Target, DUF4412 domain-containing protein: MRVKKYYKTVFTALLITLLFSGISLAQPSADRLAEEMMSKNAEWLSDVETLTMTMQMNEGGLIPDMTTRYVKKTNENGTPYLDIENEDDMEMDFSAMAGSVDQMVELIRGAESITEESLNGMNTYKIYVNDRELLQSLDQSEMEMEEMEIVFDSATFWIETNNMYVRKIFMEQTVEGDQNMSMEMNLDDYEVHSSYPIPMVMTMKIGGISSQFSEEEMAEARKAMREMEKQLSQMPEGQREAIERQLKPQMEQFERMLESDEGMTMKMTVTDVKVNE

Starting minibinder: MIFILKKFIIYLEYTIALLEKLKDFLSENGPDDETRKKIDKVLDFQLRVLRNILKLLRSILRFFFGGDDDDDDD

Predicted complex (target, then binder):
């Protein structure tokens, strides 16, 4: 909800209302924001039956552009969502893309705080969740069998106030009991296609990767990287060029991670959108 | 927008597969044993990092977008 510009009188009225209600500022705002998100999701998907998107990783290169077709479905709660048409191509069993709005609604209603702040010149609702019971109840990971225990510590969303577009997501996790890792996602350059808003540029940053390794392991990796680069420079040009062409971007990012705690960055750009075709 | 997050997982899986293919190629057709061992050490470390990131992203996707409330019962 947008707050009026002239805060002197409005602030006094809001303060008096809160004193009489006995309810925290976040609760009425949370329910309204959750309802607005549900309403926007339905509006955005109202004219969509299929969506085909072509996406490019890291401005192109050795990884081919990917084209994915999505189909609108409705979950048990009556919430519309988009699901990958050929789900069998994914190795993860995700049955509930619909849970995406429903899950966000539960997070909004359980937020520790909802505040307004400027993000890159946009007015946003900043929604912060640190309730471990809530985060754990939504966590469906069974990663212990995959040798890495992950516990979610917090989740933060930035939602643009004027249109409800998600602009940023930030999550913090504790891995293996003592390793602090983070995921940041920025969603930019929204375009509307048949009433559905699509972030045409998405950047993901994974932080805290070095916390998974000892300083000794990191030093050994840096040394091994320098030796590999030396050996590659001594290979015949044809063989070396083929290897470098396929892996150079990945090796450069990995080298930066080894030399500093910059983390890993991935950028995805939508290059084509087709709705109902 | 949220369904797009699955694409980051696919790109990581593709990158891991490329590194594994390179590792196999070098083990069969690469330089001398000493050089191959040095390259394998770097590739193994990089694969370990990428697999850990992949596991993290899968957990994040399940946390935000997963769940079994898809109802296939039309």
């Amino acid at each position: 909800m947008r707050v009026k510009k002239y805060y002197k009188t409005v602030f006094t009225a809001l303060l008096i209302t809160l004193l009489f209600s006995g309810i925290s500022l976040a609760q009425p705002s949370a329910d309204r924001l959750a309802e607005e998100m549900m309403s926007k999701n339905a509006e955005w998907l109202s004219d969509v039956e299929t969506l085909t998107m072509t996406m490019q990783m890291n401005e192109g290169g050795l990884i081919p552009d990917m084209t994915t077709r999505y189909v609108k479905k409705t979950n048990e709660n009556g919430t519309p969502y988009l699901d990958i048409e050929n789900e069998d191509d994914m190795e993860m069993d995700f049955s509930a893309m619909a849970g995406s709005v429903d899950q966000m609604v539960e997070l909004i209603r359980g937020a520790e705080s909802i505040t307004e702040e400027s993000l890159n010149g946009m007015n946003t609702y900043k929604i912060y969740v640190n309730d471990r019971e809530l985060l754990q109840s939504l966590d469906q990971s069974e990663m212990e069998m995959e040798e890495m225990e992950i516990v979610f510590d917090s989740a933060t969303f930035w939602i643009e106030t004027n249109n409800m577009y998600v602009r940023k997501i930030f999550m913090e996790q504790t891995v293996e009991g003592d390793q602090n890792m983070s995921m940041e996602m920025n969603l930019d350059d929204y375009e509307v296609h048949s009433s559905y808003p699509i972030p045409m540029v998405m950047t993901m940053k994974i932080g805290g990767i070095s916390s998974q390794f000892s300083e000794e392991e990191m030093a050994e990796a840096r040394k091994a990287m320098r030796e590999m680069e030396k050996q590659l420079s001594q290979m015949p040009e044809g063989q070396r060029e083929a290897i470098e062409r396929q892996l150079k971007p990945q090796m450069e990012q990995f080298e930066r991670m080894l030399e500093s705690d910059e983390g890993m960055t991935m950028k995805m750009t939508v290059t084509d959108v087709k709705v109902n075709e | 927008m949220i369904f797009i997050l699955k694409k980051f997982i696919i790109y990581l899986e593709y990158t891991i597969a490329l590194l594994e293919k390179l590792k196999d190629f070098l083990s069969e057709n690469g330089p001398d044993d000493e050089t191959r061992k040095k390259i394998d050490k770097v590739l193994d470390f990089q694969l370990r990092v990428l697999r850990n990131i992949l596991k993290l992203l899968r957990s994040i996707l399940r946390f935000f977008f997963g769940g079994d409330d898809d109802d296939d019962d039309d």

Every structure and binding effect described here is predicted by computation, not measured.

## Candidate 1

Q: Binder Leu50, in helix 2, rests against target Met264. How would you describe the impact of Leu50Ile on binding?

A: Negligible, the prediction says, so the starting design remains the incumbent. Ile50 finds no lasting partner, suggesting that the methionine contact contributes little.

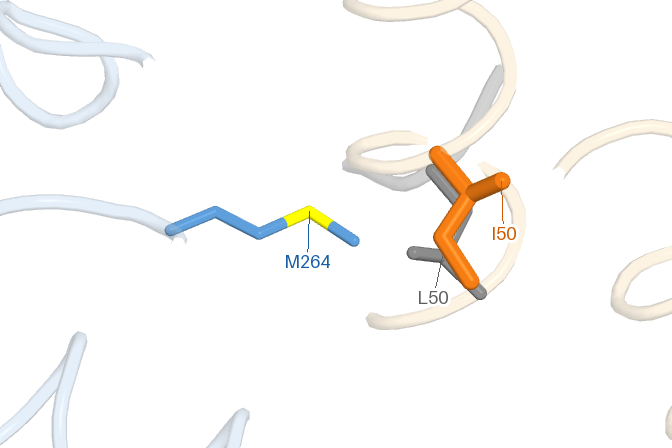
Leu50Ile near target Met264, with the old side chain gray, the new one orange and the target blue. Here and below, any dashes link polar atoms that lie close in one sampled model; only those that persist from model to model count as bonds in the text.

## Candidate 2

Q: In helix 2, binder Asn52 hydrogen-bonds to target Gln212 and, like Lys55, touches target Met148, while Ser59 grazes target Ile150 and Phe152. The backbone of binder loop residue Gly67 hydrogen-bonds to target Gln140. Characterise the effect of Asn52Phe, Lys55Gln, Ser59Asp and Gly67Ile together.

A: Unfavourable: predicted binding suffers, and the incumbent stays. No reliable pose emerges, so contacts cannot explain why.

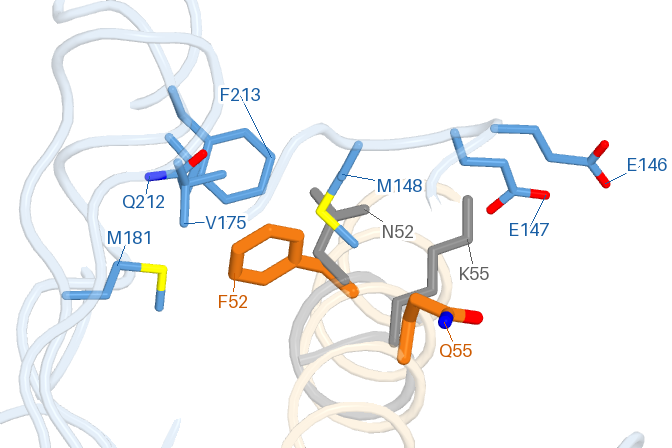
Asn52Phe and Lys55Gln near target Glu147, Met148 and Gln212.

## Candidate 3

Q: Binder Met1 touches target Val166, Leu187 and Pro199, and Leu26 in helix 1 brushes target Ile243. In helix 2, Arg48 forms a salt bridge with target Glu217, and Leu61 meets target Phe94. Evaluate Met1Arg, Leu26Met, Arg48His and Leu61Phe together: better binder, worse binder, or equivalent?

A: A far worse binder is predicted, and the changes are dropped. The pose is uncertain. Placing charge among hydrophobic residues or giving up a salt bridge could hurt, but neither is tested alone.

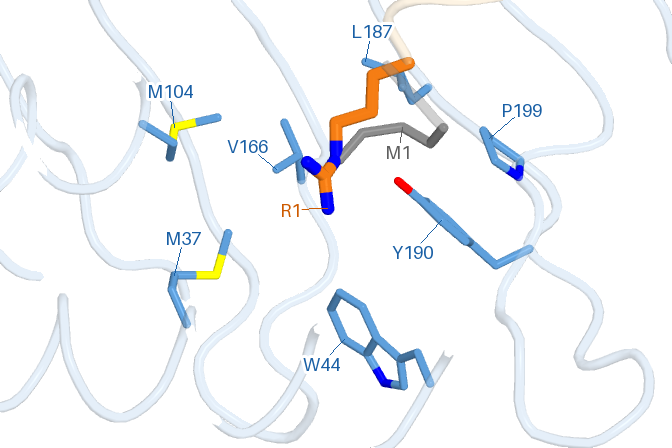
Met1Arg near target Val166, Leu187 and Pro199.

## Candidate 4

Q: Binder Lys7, in helix 1, lies against target Met55, Met66 and Met268 and hydrogen-bonds to target Thr68. How would Lys7Pro change the interaction?

A: It is predicted to strengthen it, and Pro7 joins the incumbent. Proline keeps the Met55 and Met268 contacts, while binder Phe3 shifts toward target Ile169 and Phe8 gains target Met185. Proline often disrupts helices, but removing a charge from these methionines may outweigh that cost.

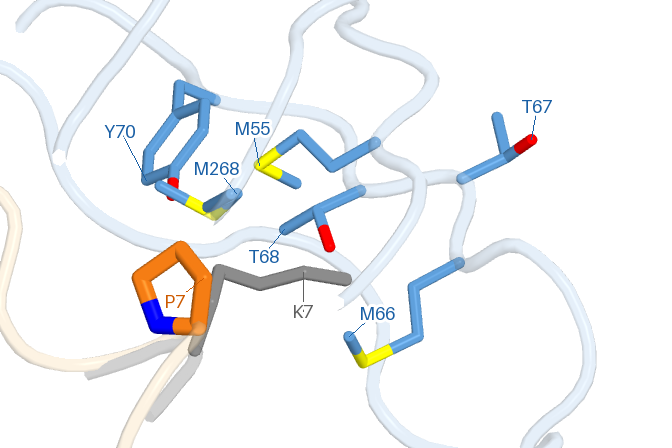
Lys7Pro near target Met55, Met66, Thr68 and Met268.

## Candidate 5

Q: In helix 1, binder Tyr11 touches target Met57, Ile63 and Met266 and hydrogen-bonds to target Asn58, while Thr15 grazes target Gln250. In helix 2, Phe64 meets target Leu107, Phe157 and Met171, and Phe65 skims target Met97. How would you describe the combined impact of Tyr11Ile, Thr15Ser, Phe64Ile and Phe65Asp?

A: Negative for predicted binding, so none is kept. Ile11 loses Asn58 and Met266, and Ile64 hardly reaches the target. Ser15 and Asp65 hydrogen-bond to target Gln250 and Ser95 respectively, which may be too little to offset the lost aromatic packing.

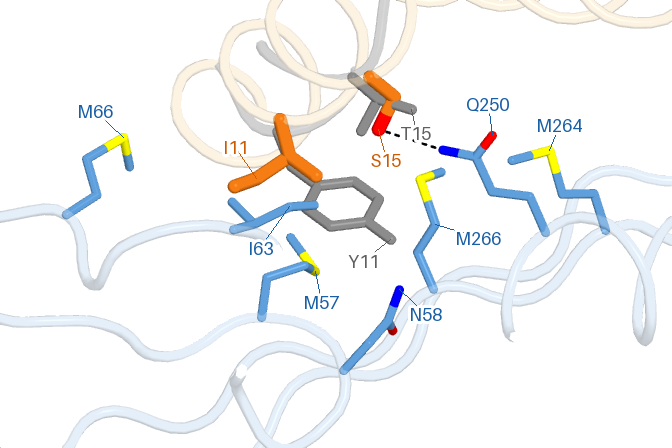
Tyr11Ile and Thr15Ser near target Met57, Asn58, Ile63 and Gln250.

## Candidate 6

Q: Binder Leu22, in helix 1, contacts target Leu247. Characterise the effect of Leu22Tyr on binding.

A: Favourable: modelled binding improves, and Tyr22 is carried forward. It keeps Leu247, reaches target Ile243 and hydrogen-bonds to target Glu244. The larger ring probably covers more of this target helix, with a hydroxyl suited to its polar edge.

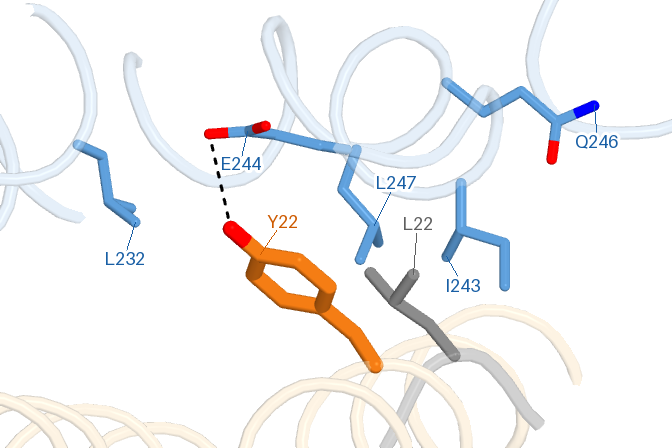
Leu22Tyr near target Ile243, Glu244 and Leu247.

## Candidate 7

Q: Binder Met1 now only brushes the target around Trp44 and Val166. In helix 1, Phe3 touches target Ile169 and Met185, Ile4 meets target Met53 and Met202, and Leu18 meets target Leu247. Evaluate Met1Tyr, Phe3Tyr, Ile4Tyr and Leu18Ile together: better, worse, or equivalent?

A: A worse binder, as computed, so the incumbent stands. Tyr1 settles against target Trp44, Tyr3 reaches target Met104 and Tyr4 adds target Pro199, while Ile18 loosens from Leu247. Burying hydroxyls in a largely hydrophobic region may cost more than the added packing returns, though no single change can be blamed.

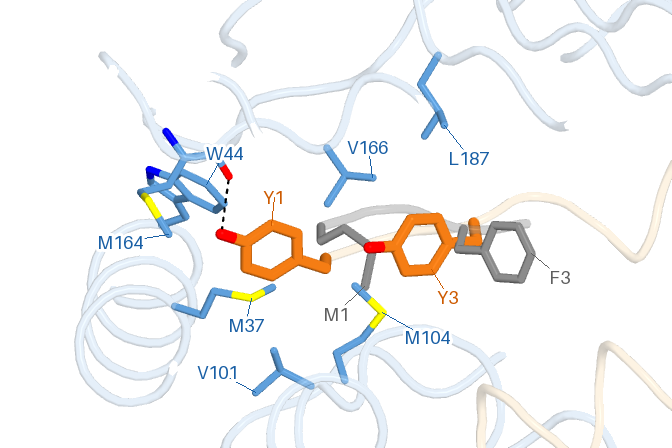
Met1Tyr and Phe3Tyr near target Trp44, Met104 and Val166.

## Candidate 8

Q: Binder Lys6, in helix 1, touches target Ile84, Met90 and Ser95. How would Lys6Tyr change the interaction?

A: It is expected to leave it much the same, and is not adopted here. Tyr6 keeps Ile84 and trades the others for target Tyr70, Phe94 and Met97, apparently an even exchange.

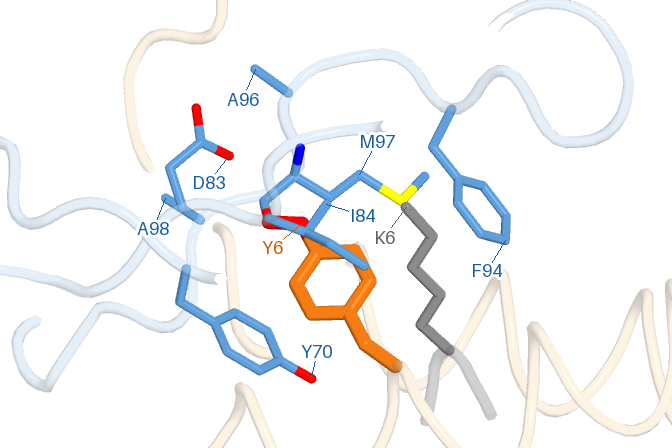
Lys6Tyr near target Tyr70, Ile84, Phe94 and Met97.

## Candidate 9

Q: Binder Asn52, in helix 2, touches target Met148 and hydrogen-bonds to target Gln212. How would you describe the impact of Asn52His?

A: Negative, according to the prediction, so Asn52 stays. His52 retains Met148 but loses both the packing and the hydrogen bond with Gln212. Its rigid, polar ring may fit poorly against that residue.

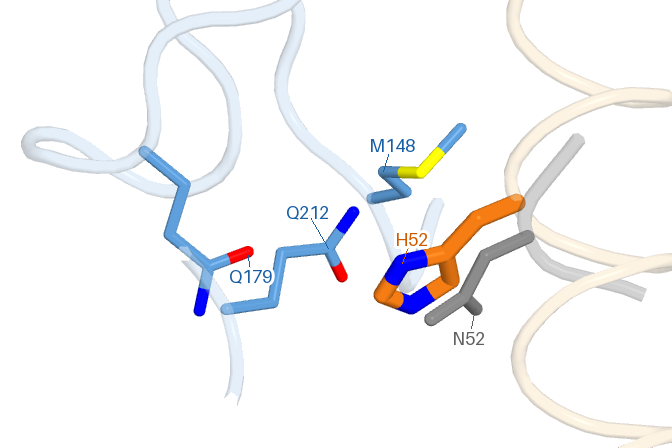
Asn52His near target Met148, Gln179 and Gln212.

## Candidate 10

Q: Binder Tyr11, in helix 1, now sits among target Met57, Leu62, Ile63 and Met266, hydrogen-bonding to target Asn58 and Gln250. Characterise the effect of Tyr11Phe.

A: Unfavourable: computed binding weakens, and tyrosine is retained. Phe11 keeps most of the packing but loses Leu62 and both hydrogen bonds. The hydroxyl therefore seems useful, consistent with the decline of the candidate carrying Tyr11Ile.

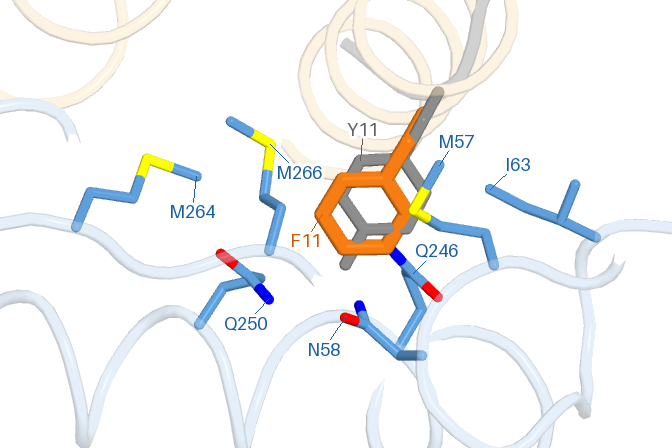
Tyr11Phe near target Met57, Asn58, Ile63 and Gln250.

## Candidate 11

Q: Binder Leu56, in helix 2, contacts target Ile150, Gln173 and Met181. Evaluate Leu56Phe: better binder, worse binder, or equivalent?

A: Equivalent in the prediction, leaving Leu56 in place. Phe56 gains target Ser182, Met183 and Ile206 but gives up Ile150, and binder Ile60 loses target Phe152. The gains and losses plausibly cancel.

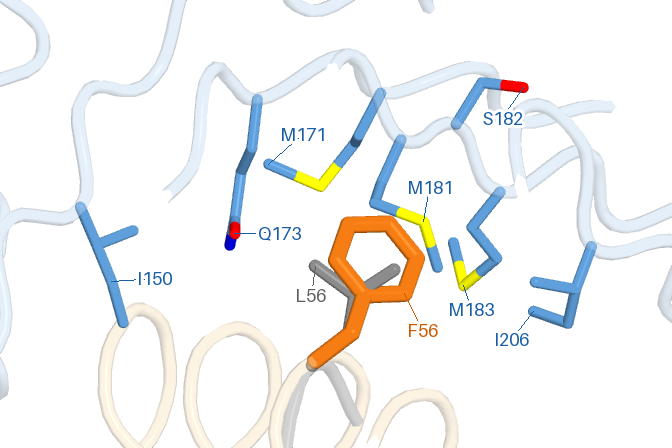
Leu56Phe near target Ile150, Gln173, Met181 and Ile206.

## Candidate 12

Q: In helix 1, binder Ile4 touches target Met53 and Met202, and Lys6 meets target Ile84, Met90 and Ser95. Asn52 in helix 2 engages target Met148 and Gln212, while Asp74 at the binder's tail has no stable partner. How would Ile4Leu, Lys6Tyr, Asn52Ile and Asp74Ser together change the interaction?

A: They are predicted to strengthen it, and all four enter the incumbent. Leu4 adds target Pro199, Tyr6 holds only Ile84, and Ser74 stays free. Ile52 cannot make asparagine's hydrogen bond but, unlike histidine, nestles against target Met181, Gln212 and Phe213. Better hydrophobic fit at positions 4 and 52 is a plausible reason, although neither change is isolated.

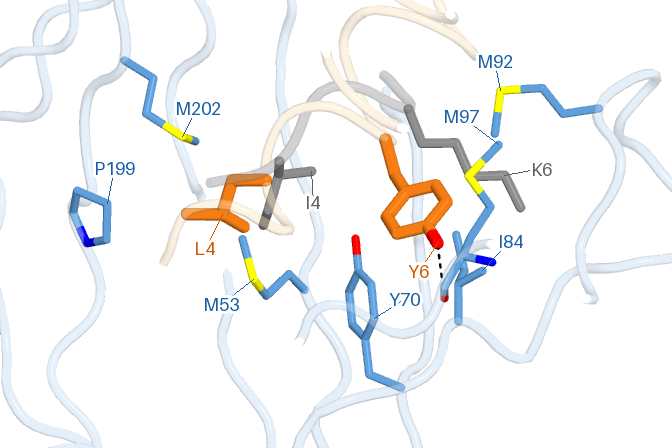
Ile4Leu and Lys6Tyr near target Met53, Ile84, Pro199 and Met202.

## Candidate 13

Q: Binder Leu4, in helix 1, lies against target Met53, Pro199 and Met202. How would you describe the impact of Leu4Phe?

A: Negligible for modelled binding, so Leu4 remains. Phe4 keeps those partners and adds target Leu187. The pocket seems to accept a ring without rewarding the extra bulk.

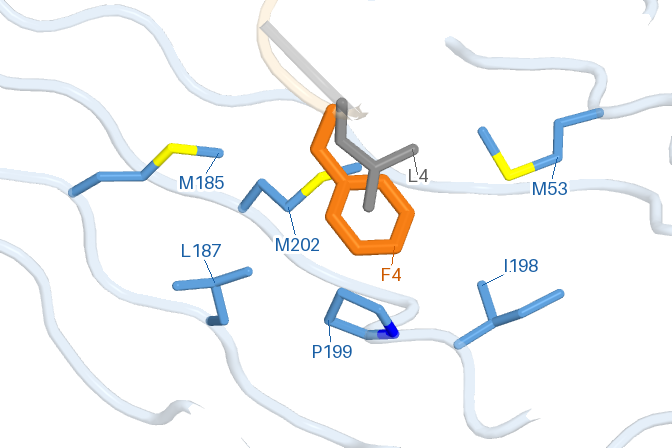
Leu4Phe near target Met53, Leu187, Pro199 and Met202.

## Candidate 14

Q: Binder Gly67, in the loop after helix 2, hydrogen-bonds through its backbone to target Gln140. Characterise the effect of Gly67Val.

A: Neutral: predicted binding is essentially unaltered, and the incumbent holds. Val67 loses the bond and only grazes target Met97 and Gln140, suggesting that the bond matters little.

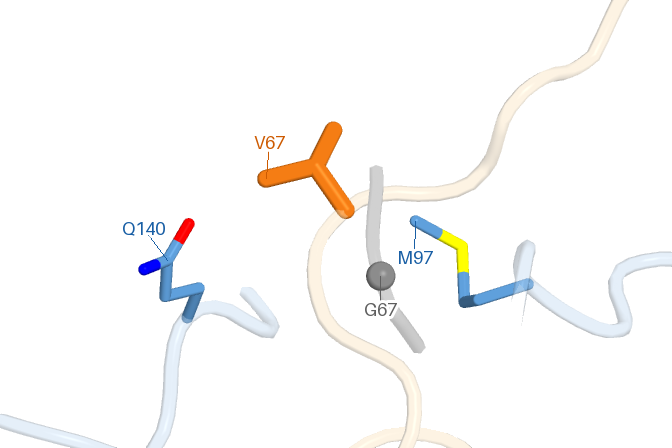
Gly67Val near target Met97 and Gln140, with the old binder overlaid on the new pose.

## What the predictions favour

The best design is candidate 12, which carries Ile4Leu, Lys6Tyr, Lys7Pro, Leu22Tyr, Asn52Ile and Asp74Ser. It is predicted to bind far better than the start, with a confidently modelled interface.

Final minibinder: MIFLLYPFIIYLEYTIALLEKYKDFLSENGPDDETRKKIDKVLDFQLRVLRIILKLLRSILRFFFGGDDDDDDS

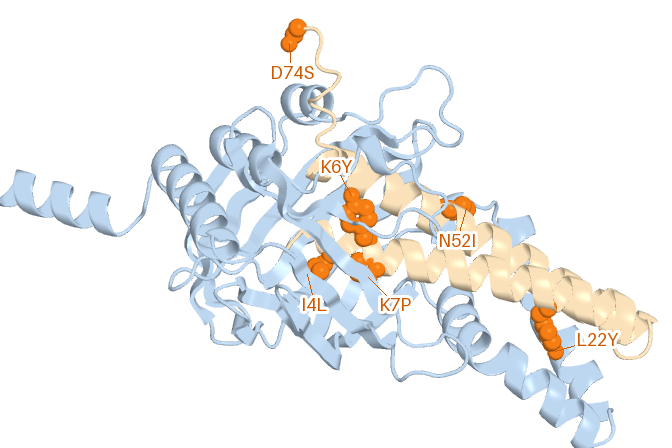
The final complex, with the target pale blue, the binder pale orange and the changed side chains as orange spheres.

The predictions favour hydrophobic helix faces against this methionine-rich target. Binder Phe3, Leu4, Phe8 and Tyr11 anchor helix 1. Val42, Phe45, Val49, Ile53, Leu56, Ile60, Phe63 and Phe64 carry helix 2, flanked by salt bridges from Lys41, Arg48, Lys55 and Arg58 to target glutamates.

The clearest preferences are proline over lysine at binder position 7, tyrosine over leucine at 22, and tyrosine over phenylalanine at 11, although neither tyrosine shows its hydrogen bonds in the final model. Leu4 and Ile52 are favoured only as part of a group. Extra bulk alone at 4, 6, 56 or 67 brings no predicted gain.

Histidine at 52 is best avoided. On weaker evidence, from combined changes, so are charge or clustered tyrosines in the first four positions, loss of the Arg48 salt bridge and removal of the Phe64 ring.